An antibody Fv against a DUF6455 domain-containing protein

A tyrosine on one of the target's helices meets a cluster of hydrophobic side chains from the starting antibody. The target is a DUF6455 domain-containing protein from Thalassovita, and the binder is an Fv. All structures and binding changes here are computed rather than measured.

Target: MKPLGETKRHYWLAQKMAKATGADLVAAHEAGDLPQEEWAELVQNCRTCDWTEGCDRWLKEHPEAETVPETCANCGRLTELQAEASEGMQG

Starting design: VH: EVTLKESGPALVKPTQTLTLTCTFSGFSLSTGDIGVGWIRQPPGKALEWLANIYYNDKKIYNPSLKNRLTISKDTSKNQVVLTMTNMDPVDTATYYCARFAFTAFDVWGQGTMVTVSS VL: DIQMTQSPSSLSASVGDRVTITCLASEDILFLMAWYQQKPGKAPKLLIYAADDLASGVPSRFSGSGSGTDYTLTISSLQPEDFATYYCQQSDFGRVTFGGGTKVEIK

Structure prediction before any mutation:
Amino acid sequence: MKPLGETKRHYWLAQKMAKATGADLVAAHEAGDLPQEEWAELVQNCRTCDWTEGCDRWLKEHPEAETVPETCANCGRLTELQAEASEGMQG
Amino acid sequence: EVTLKESGPALVKPTQTLTLTCTFSGFSLSTGDIGVGWIRQPPGKALEWLANIYYNDKKIYNPSLKNRLTISKDTSKNQVVLTMTNMDPVDTATYYCARFAFTAFDVWGQGTMVTVSS
Amino acid sequence: DIQMTQSPSSLSASVGDRVTITCLASEDILFLMAWYQQKPGKAPKLLIYAADDLASGVPSRFSGSGSGTDYTLTISSLQPEDFATYYCQQSDFGRVTFGGGTKVEIK
């Protein structure tokens, strides 16, 4: 099991990526689209990611972005959450 | 030095709406990934979280009280306001505001006692 | 909703004792656990955040541990000023839940 320090780092990277790309994690959780188990899996995916330093630099350069970078281990799921946040605003 | 102070009525009648203001200094709620929250504590009982508002105006409420609560901020005045509708004697408690930083409430106001009775 | 089961609800201890307080979360909260101390008539004071990080000015006899659903606050050698009520708190997804509290009393 990885040390708590690594969990904390990747937790915040996942949070910052969602913020930068417009995925609303709280709204998704409230709607039942992001159960606690899936959120923990997203953080775990980030913990095994080989692009950690790249992710950190990308986030510094992109405080707001329209697309989730394909190099992100969570690109697919965050893109889905991004789309759901936009649909919710229209609905 | 970071401080927060609660203000509002000490006595509210049943069914009335409670409005509490948290005035803070020593930090700004416009940047920095921080928030301000409200917590209450009935006499002799446990702490109960009510709501948080964050620098980006995201608002999160205790689900069991969501229909009764509204939180807002005025960053130019360093104030956060909580409104709670349809007060009942069971809502008698000390109400605290506190700064939410990282994952915890790191600085608390002194609290204000609100009594709900006829 | 994540529920927090804090135990024990009260305990009696002597100065110098090692005290352990436990919180169980109903779901994995990663590391998003905080611990507070509250004395009668006073606001709570943050002791531990992020499961194991000591807040500024808090004595080193306080420590936190745990991961997933199981978390512990330990006081390695209880001092007279440590008789208080302690609360755990989780904050995943920005929702906050407090435990029911543990009153630590002088034996």
């Amino acid at each position: 099991m990885k040390p708590l320090g690594e969990t904390k780092r990747h937790y915040w990277l996942a949070q910052k990526m969602a913020k930068a790309t417009g995925a609303d994690l709280v709204a998704a959780h409230e709607a039942g689209d992001l159960p606690q188990e899936e959120w923990a899996e997203l953080v775990q995916n980030c913990r095994t990611c080989d692009w950690t330093e790249g992710c950190d630099r990308w986030l510094k350069e992109h405080p707001e972005a329209e697309t989730v970078p394909e190099t992100c281990a969570n690109c697919g799921r965050l893109t889905e959450l991004q789309a759901e946040a936009s649909e919710g605003m229209q609905g | 030095e970071v401080t927060l102070k609660e203000s509002g009525p000490a006595l509210v009648k049943p069914t009335q709406t409670l409005t509490l203001t948290c005035t803070f200094s020593g930090f700004s709620l416009s940047t920095g990934d921080i928030g301000v929250g409200w917590i209450r504590q009935p006499p002799g009982k446990a702490l109960e979280w009510l709501a948080n508002i964050y620098y980006n105006d995201k608002k999160i409420y205790n689900p069991s009280l969501k229909n009764r609560l509204t939180i807002s901020k005025d960053t130019s005045k360093n104030q956060v306001v909580l409104t709670m509708t349809n007060m009942d004697p069971v809502d008698t408690a000390t109400y605290y505001c506190a700064r939410f930083a990282f994952t915890a409430f790191d600085v608390w106001g002194q609290g204000t006692m609100v009594t709900v009775s006829s | 909703d994540i529920q927090m089961t804090q135990s024990p609800s009260s305990l009696s201890a002597s100065v110098g004792d090692r005290v352990t307080i436990t919180c169980l979360a109903s779901e994995d909260i990663l590391f998003l656990m905080a611990w507070y101390q509250q004395k009668p008539g006073k606001a709570p004071k943050l002791l531990i955040y992020a499961a194991d990080d000591l807040a500024s000015g808090v004595p080193s006899r306080f420590s936190g541990s745990g991961s997933g659903t199981d978390y512990t606050l330990t006081i390695s050698s209880l001092q007279p000023e440590d008789f208080a009520t302690y609360y755990c708190q989780q904050s995943d997804f920005g929702r906050v839940t407090f435990g029911g509290g543990t009153k630590v009393e002088i034996k």

Binder residues carry VH or VL, and all others belong to the target. Numbering is sequential along each chain, not by an antibody scheme. Each round edits the current lead, initially the starting design.

Problem: With VH F102M in CDR-H3 and VL F93S in CDR-L3, does the binder become less sticky?

Solution: Yes, it is predicted to be far less sticky. VH Phe102 rests against Trp12, while VL Phe93 nestles among Leu25, His29, Leu34, Gln36 and Trp39. The variant cannot be placed reliably. Serine probably leaves that largely hydrophobic patch unfilled, though either edit could be responsible.

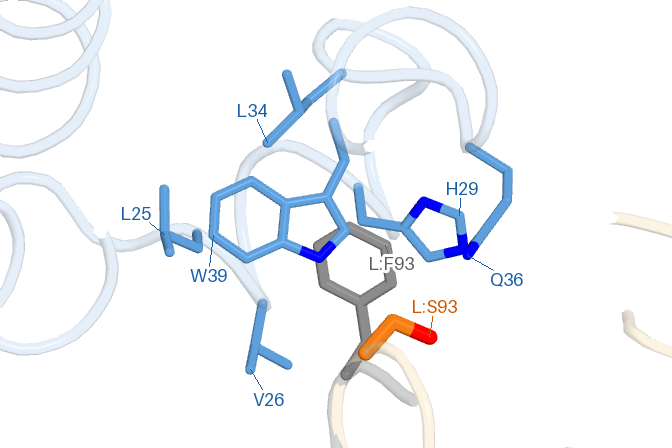
VL F93S, overlaid on the earlier pose near Leu25, His29 and Trp39, with the old side chain gray, the new orange and target residues blue. Dashes in these pictures mark polar contacts in a single prediction; the discussion ignores those that don't recur across predictions.

Problem: How does VL G94S, in CDR-L3, bind compared with the current lead?

Solution: Predicted binding is about the same. The glycine has no steady contact and serine only grazes Val26, apparently adding little. Glycine stays.

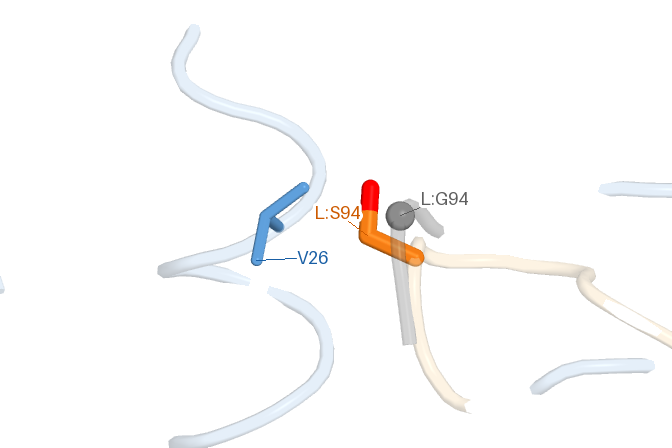
VL G94S beside Val26.

Problem: Does VH F102K make the binder stickier?

Solution: Yes, it is modelled as stickier and becomes the current lead. Lysine lies against Trp12 as phenylalanine does, so a ring seems unnecessary here. That shared contact does not explain the gain.

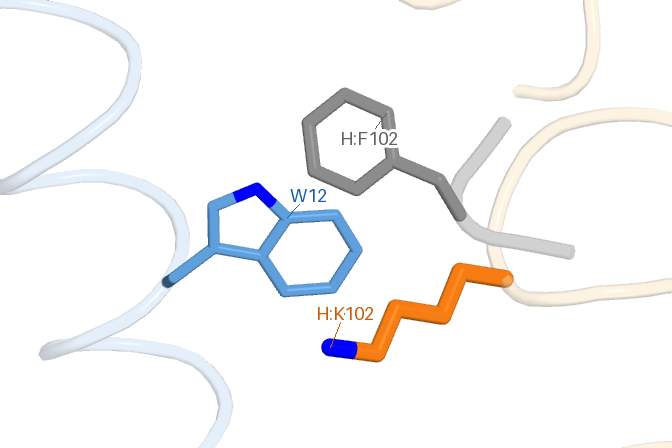
VH F102K beside Trp12.

Problem: What does VL F31Y, in CDR-L1, do to affinity?

Solution: It sharply lowers predicted affinity. The phenylalanine sits among Leu4, Thr7, Lys8, Tyr11 and Trp12, and the variant has no dependable pose. An added hydroxyl may be hard to accommodate against this helix.

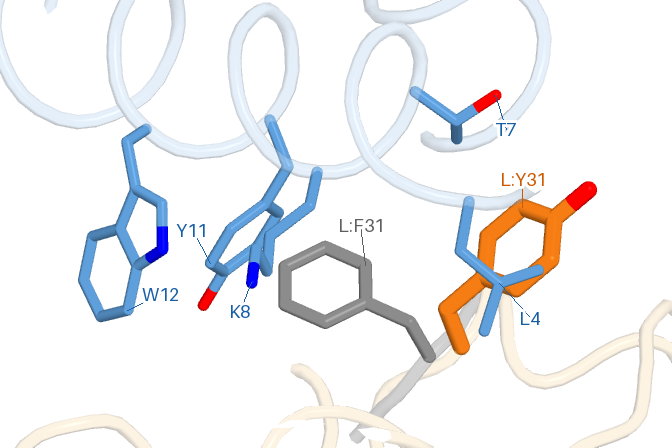
VL F31Y near Lys8, Tyr11 and Trp12.

Problem: Is it fair to say that VL E27L with VL L30I, both in CDR-L1, outperforms the current lead?

Solution: Yes, it is predicted to bind better, and both edits are carried forward. VL Leu27 keeps the contact with Gln36 and adds Glu37, where removing a negative charge may ease repulsion. VL Ile30 retains Tyr11 and Ala40 and also reaches Trp39 and Val43. Nearby, VL Ile2 meets Gln36 and VL Asp92 gains a hydrogen bond to Tyr11, while VL Phe31 leaves Thr7. Neither edit can be credited alone.

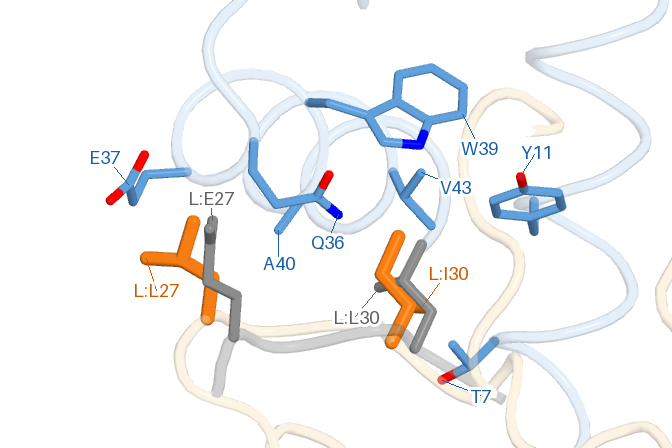
VL E27L and VL L30I near Tyr11, Gln36, Glu37, Trp39 and Val43.

Problem: Do VH T103W in CDR-H3 and VL D52K in CDR-L2 make a weaker binder?

Solution: Yes, far weaker by prediction. In the current lead, VH Thr103 touches Trp12 and VL Asp52 forms a salt bridge with Lys8. No trustworthy pose emerges for the variant. Charge repulsion, crowding by tryptophan, or both could be responsible.

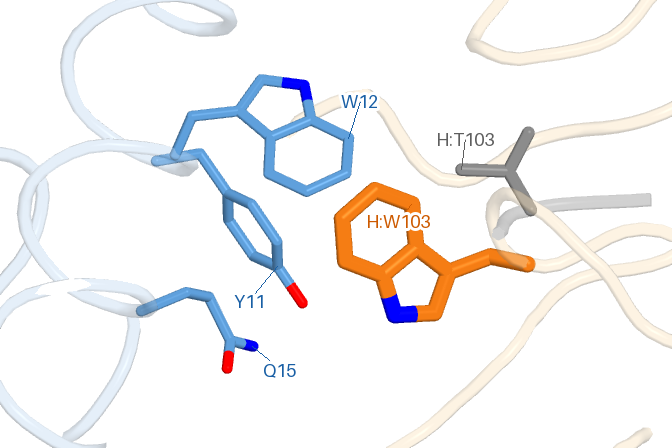
VH T103W near Tyr11, Trp12 and Gln15.

Problem: With VH K102L, does the binder become less sticky?

Solution: Yes, it is computed to be less sticky. Lysine now only brushes Trp12, whereas leucine settles against it. Closer packing thus fails to explain the result, and the positive charge may matter instead.

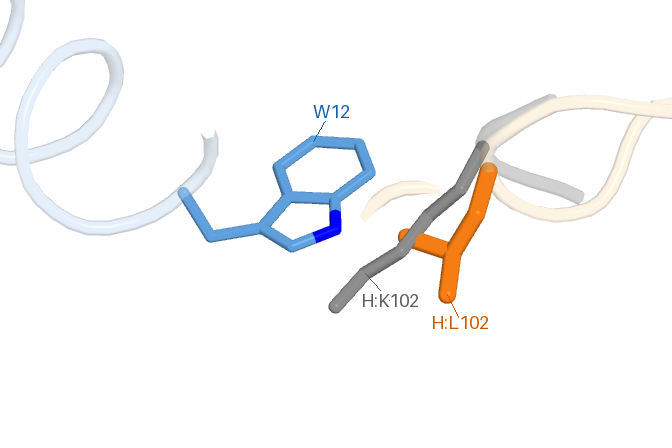
VH K102L beside Trp12.

Problem: How does a variant with VH I60Y, in CDR-H2, and VH K102D compare with the current lead?

Solution: It is predicted to bind more weakly. Tyrosine keeps isoleucine's contact with Val26, while aspartate loses lysine's light touch on Trp12. This fits a preference for lysine at VH 102, but the edits are not separated.

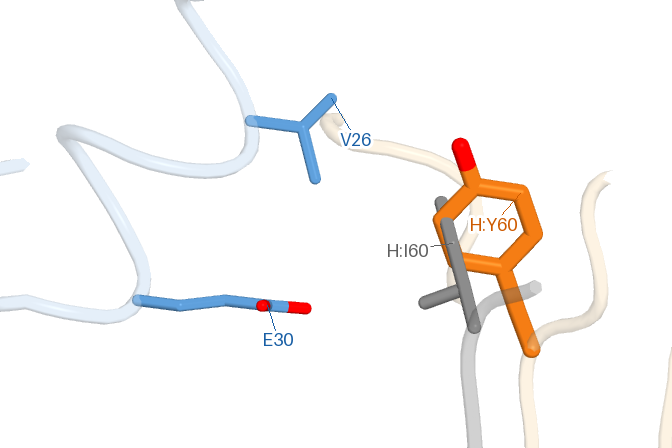
VH I60Y near Val26 and Glu30.

Problem: Does VL I30T make the binder stickier?

Solution: No, it is modelled as far less sticky. Isoleucine fits against Tyr11, Trp39, Ala40 and Val43, but the smaller, polar threonine merely skims Thr7 and Tyr11. VL Phe31 regains Thr7, yet VL Asp92 loses its hydrogen bonds to Tyr11 and Trp39. Hydrophobic bulk here may support those neighbouring bonds.

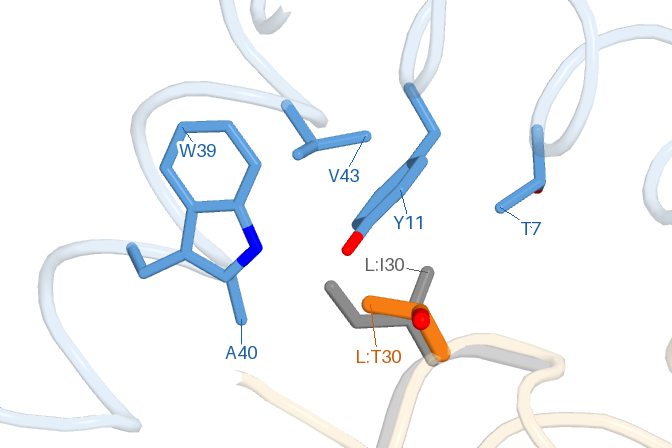
VL I30T near Tyr11, Trp39, Ala40 and Val43.

Problem: What does VL F93H do to affinity?

Solution: Predicted affinity falls steeply. Phenylalanine covers the patch around Leu25, Leu34 and Trp39, and the histidine variant finds no reliable placement. Histidine keeps a ring but is probably too polar for these neighbours.

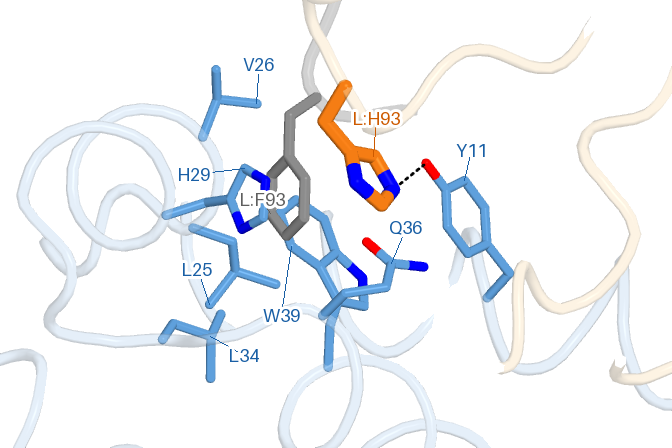
VL F93H near Leu25, His29, Leu34 and Trp39.

Problem: Is it true that VH K58H, in CDR-H2, with VL F31Y outperforms the current lead?

Solution: No, its predicted binding is far poorer. Histidine gives up lysine's salt bridge to Asp24. Tyrosine keeps Lys8 and Tyr11, adding Thr7 and a hydrogen bond to Trp12, while VL Phe93 loses Gln36. Either edit may contribute, and a new hydrogen bond evidently guarantees nothing.

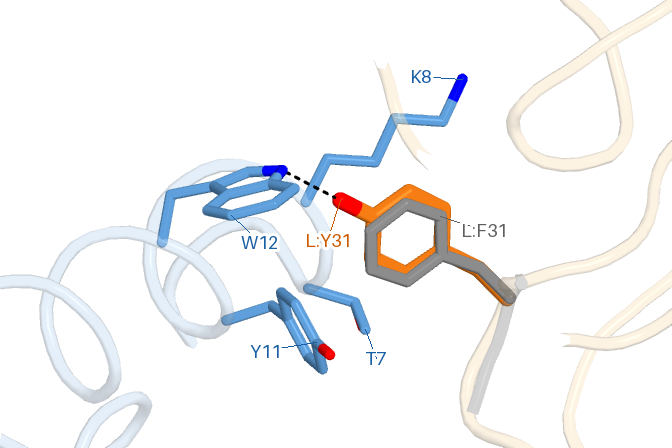
VL F31Y near Thr7, Lys8, Tyr11 and Trp12.

Problem: Do VL L32I, in CDR-L1, and VL F93G weaken binding?

Solution: Yes, computed binding is much weaker. VL Leu32 normally leans on Tyr11, and glycine removes the whole side chain facing Leu25 and Trp39. That vacancy is a plausible cause, though paired edits and an uncertain pose leave it unproven.

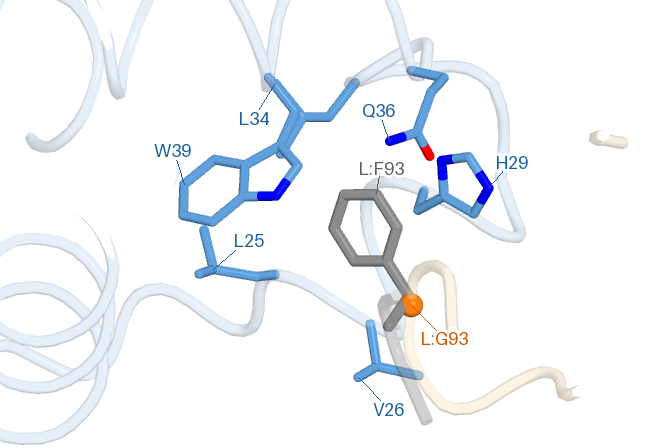
VL F93G, overlaid on the earlier pose near Leu25, His29 and Trp39.

Problem: With VH K102F and, in CDR-L3, VL D92L, does the binder become less sticky?

Solution: Yes, it is expected to be far less sticky. Leucine's side chain cannot replace aspartate's hydrogen bonds to Tyr11, Gln36 and Trp39, and the VH edit undoes an earlier gain beside Trp12. Both may hurt, and the variant has no clear pose.

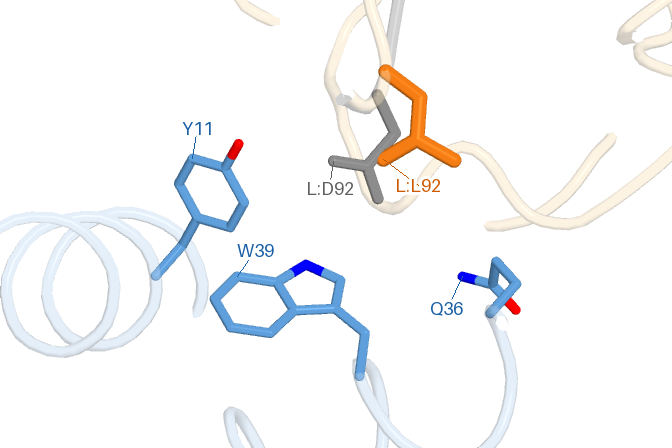
VL D92L near Tyr11, Gln36 and Trp39.

Problem: How does VL F93L bind compared with the current lead?

Solution: It is predicted to bind more tightly and becomes the current lead. Leucine keeps Leu25, His29 and Trp39 but releases Leu34 and Gln36, while VL Arg95 gains a salt bridge to Glu30. A smaller hydrophobic group may satisfy the patch while letting the loop settle differently.

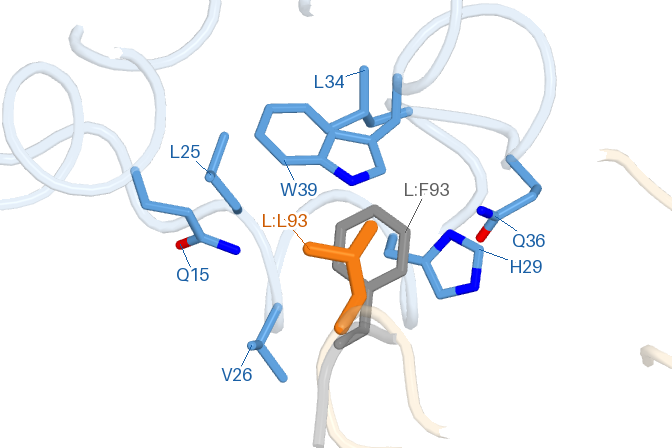
VL F93L near Leu25, His29, Leu34, Gln36 and Trp39.

Problem: Does VL F31H make the binder stickier?

Solution: No, it is computed to be far less sticky. Phenylalanine lies against Lys8 and Tyr11, whereas the variant cannot be positioned with confidence. As with tyrosine, a more polar ring seems unwelcome here.

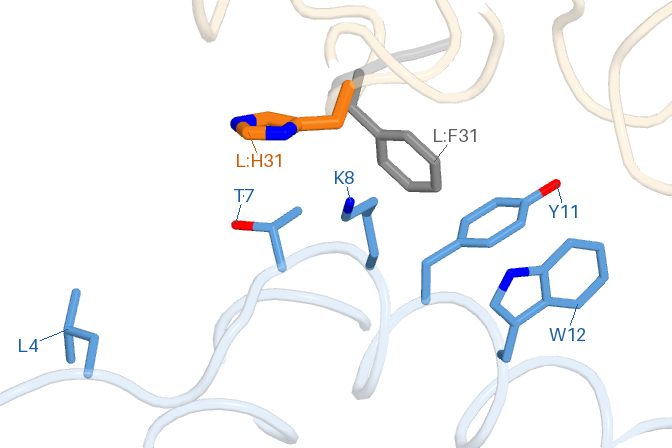
VL F31H near Lys8, Tyr11 and Trp12.

Problem: What does VL D52W do to affinity?

Solution: It greatly lowers modelled affinity. Aspartate touches Leu4 and pairs with Lys8, while the tryptophan variant lacks a convincing pose. Losing the negative charge probably matters, although added bulk could too.

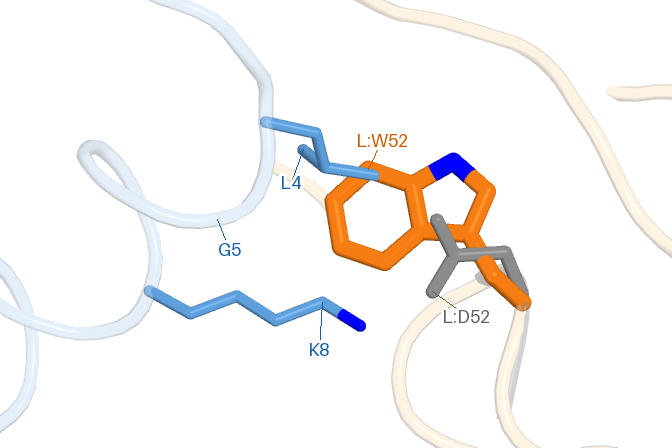
VL D52W, overlaid on the earlier pose near Leu4, Gly5 and Lys8.

Problem: Can we say that VH K58W outperforms the current lead?

Solution: No, it is predicted to bind far worse. Tryptophan still contacts Asp24 and Val26 but cannot form lysine's salt bridge with Asp24. Together with the VH K58H round, this suggests that charge matters more than packing here.

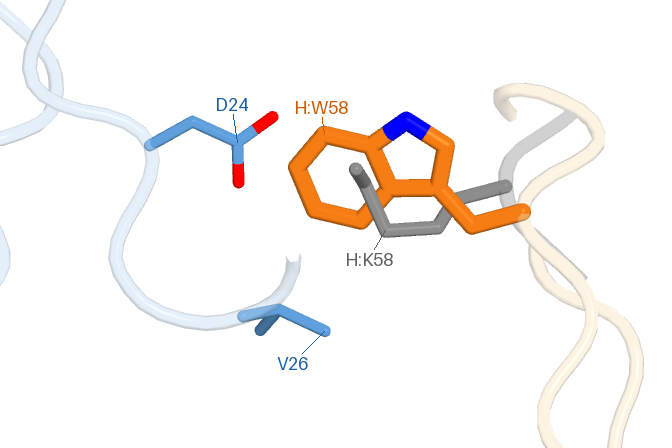
VH K58W beside Asp24 and Val26.

Problem: Does VH N56K, in CDR-H2, make a weaker binder?

Solution: No, predicted binding is essentially unchanged. Neither side chain steadily reaches the target, and added packing between VL Asp92 and Gln36 brings no evident benefit. Asparagine stays.

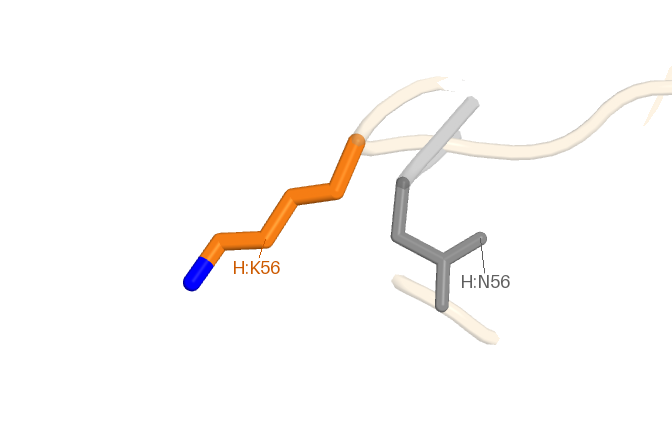
VH N56K, with no target residue close enough to draw.

The best design carries VH F102K with VL E27L, L30I and F93L. It is predicted to bind far better than the start, with moderate confidence in the modelled interface.

Final design: VH: EVTLKESGPALVKPTQTLTLTCTFSGFSLSTGDIGVGWIRQPPGKALEWLANIYYNDKKIYNPSLKNRLTISKDTSKNQVVLTMTNMDPVDTATYYCARFAKTAFDVWGQGTMVTVSS VL: DIQMTQSPSSLSASVGDRVTITCLASLDIIFLMAWYQQKPGKAPKLLIYAADDLASGVPSRFSGSGSGTDYTLTISSLQPEDFATYYCQQSDLGRVTFGGGTKVEIK

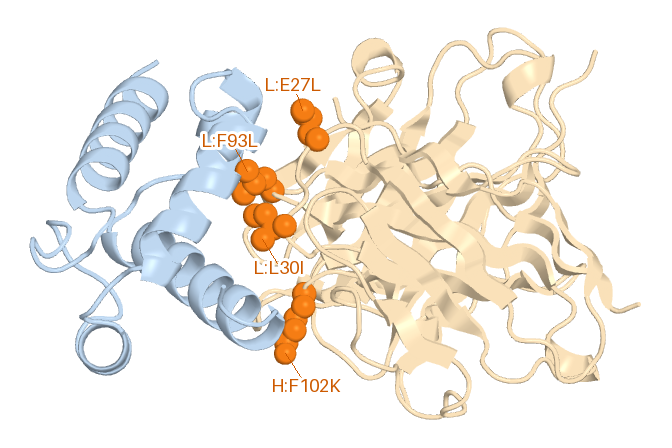
The final complex, with the target pale blue, the binder pale orange and side chains that differ from the start as orange spheres.

What does this target want? The predictions favor a hydrophobic core built from VL: Ile30 against Tyr11, Trp39, Ala40 and Val43, Phe31 against Lys8 and Tyr11, and Leu93 against Leu25, His29 and Trp39. VL Leu27 beside Glu37 is favored too, though tested only together with VL Ile30.

Around that core, they favor matched polar partners: VL Asp52 for Lys8, VH Lys58 for Asp24, and probably VL Asp92 for Tyr11, Gln36 and Trp39. Lysine is preferred at VH 102, for reasons the contacts leave open. The predictions argue against polar replacements at VL 30, 31 and 93, and against trading the salt bridges at VL 52 or VH 58 for aromatic bulk.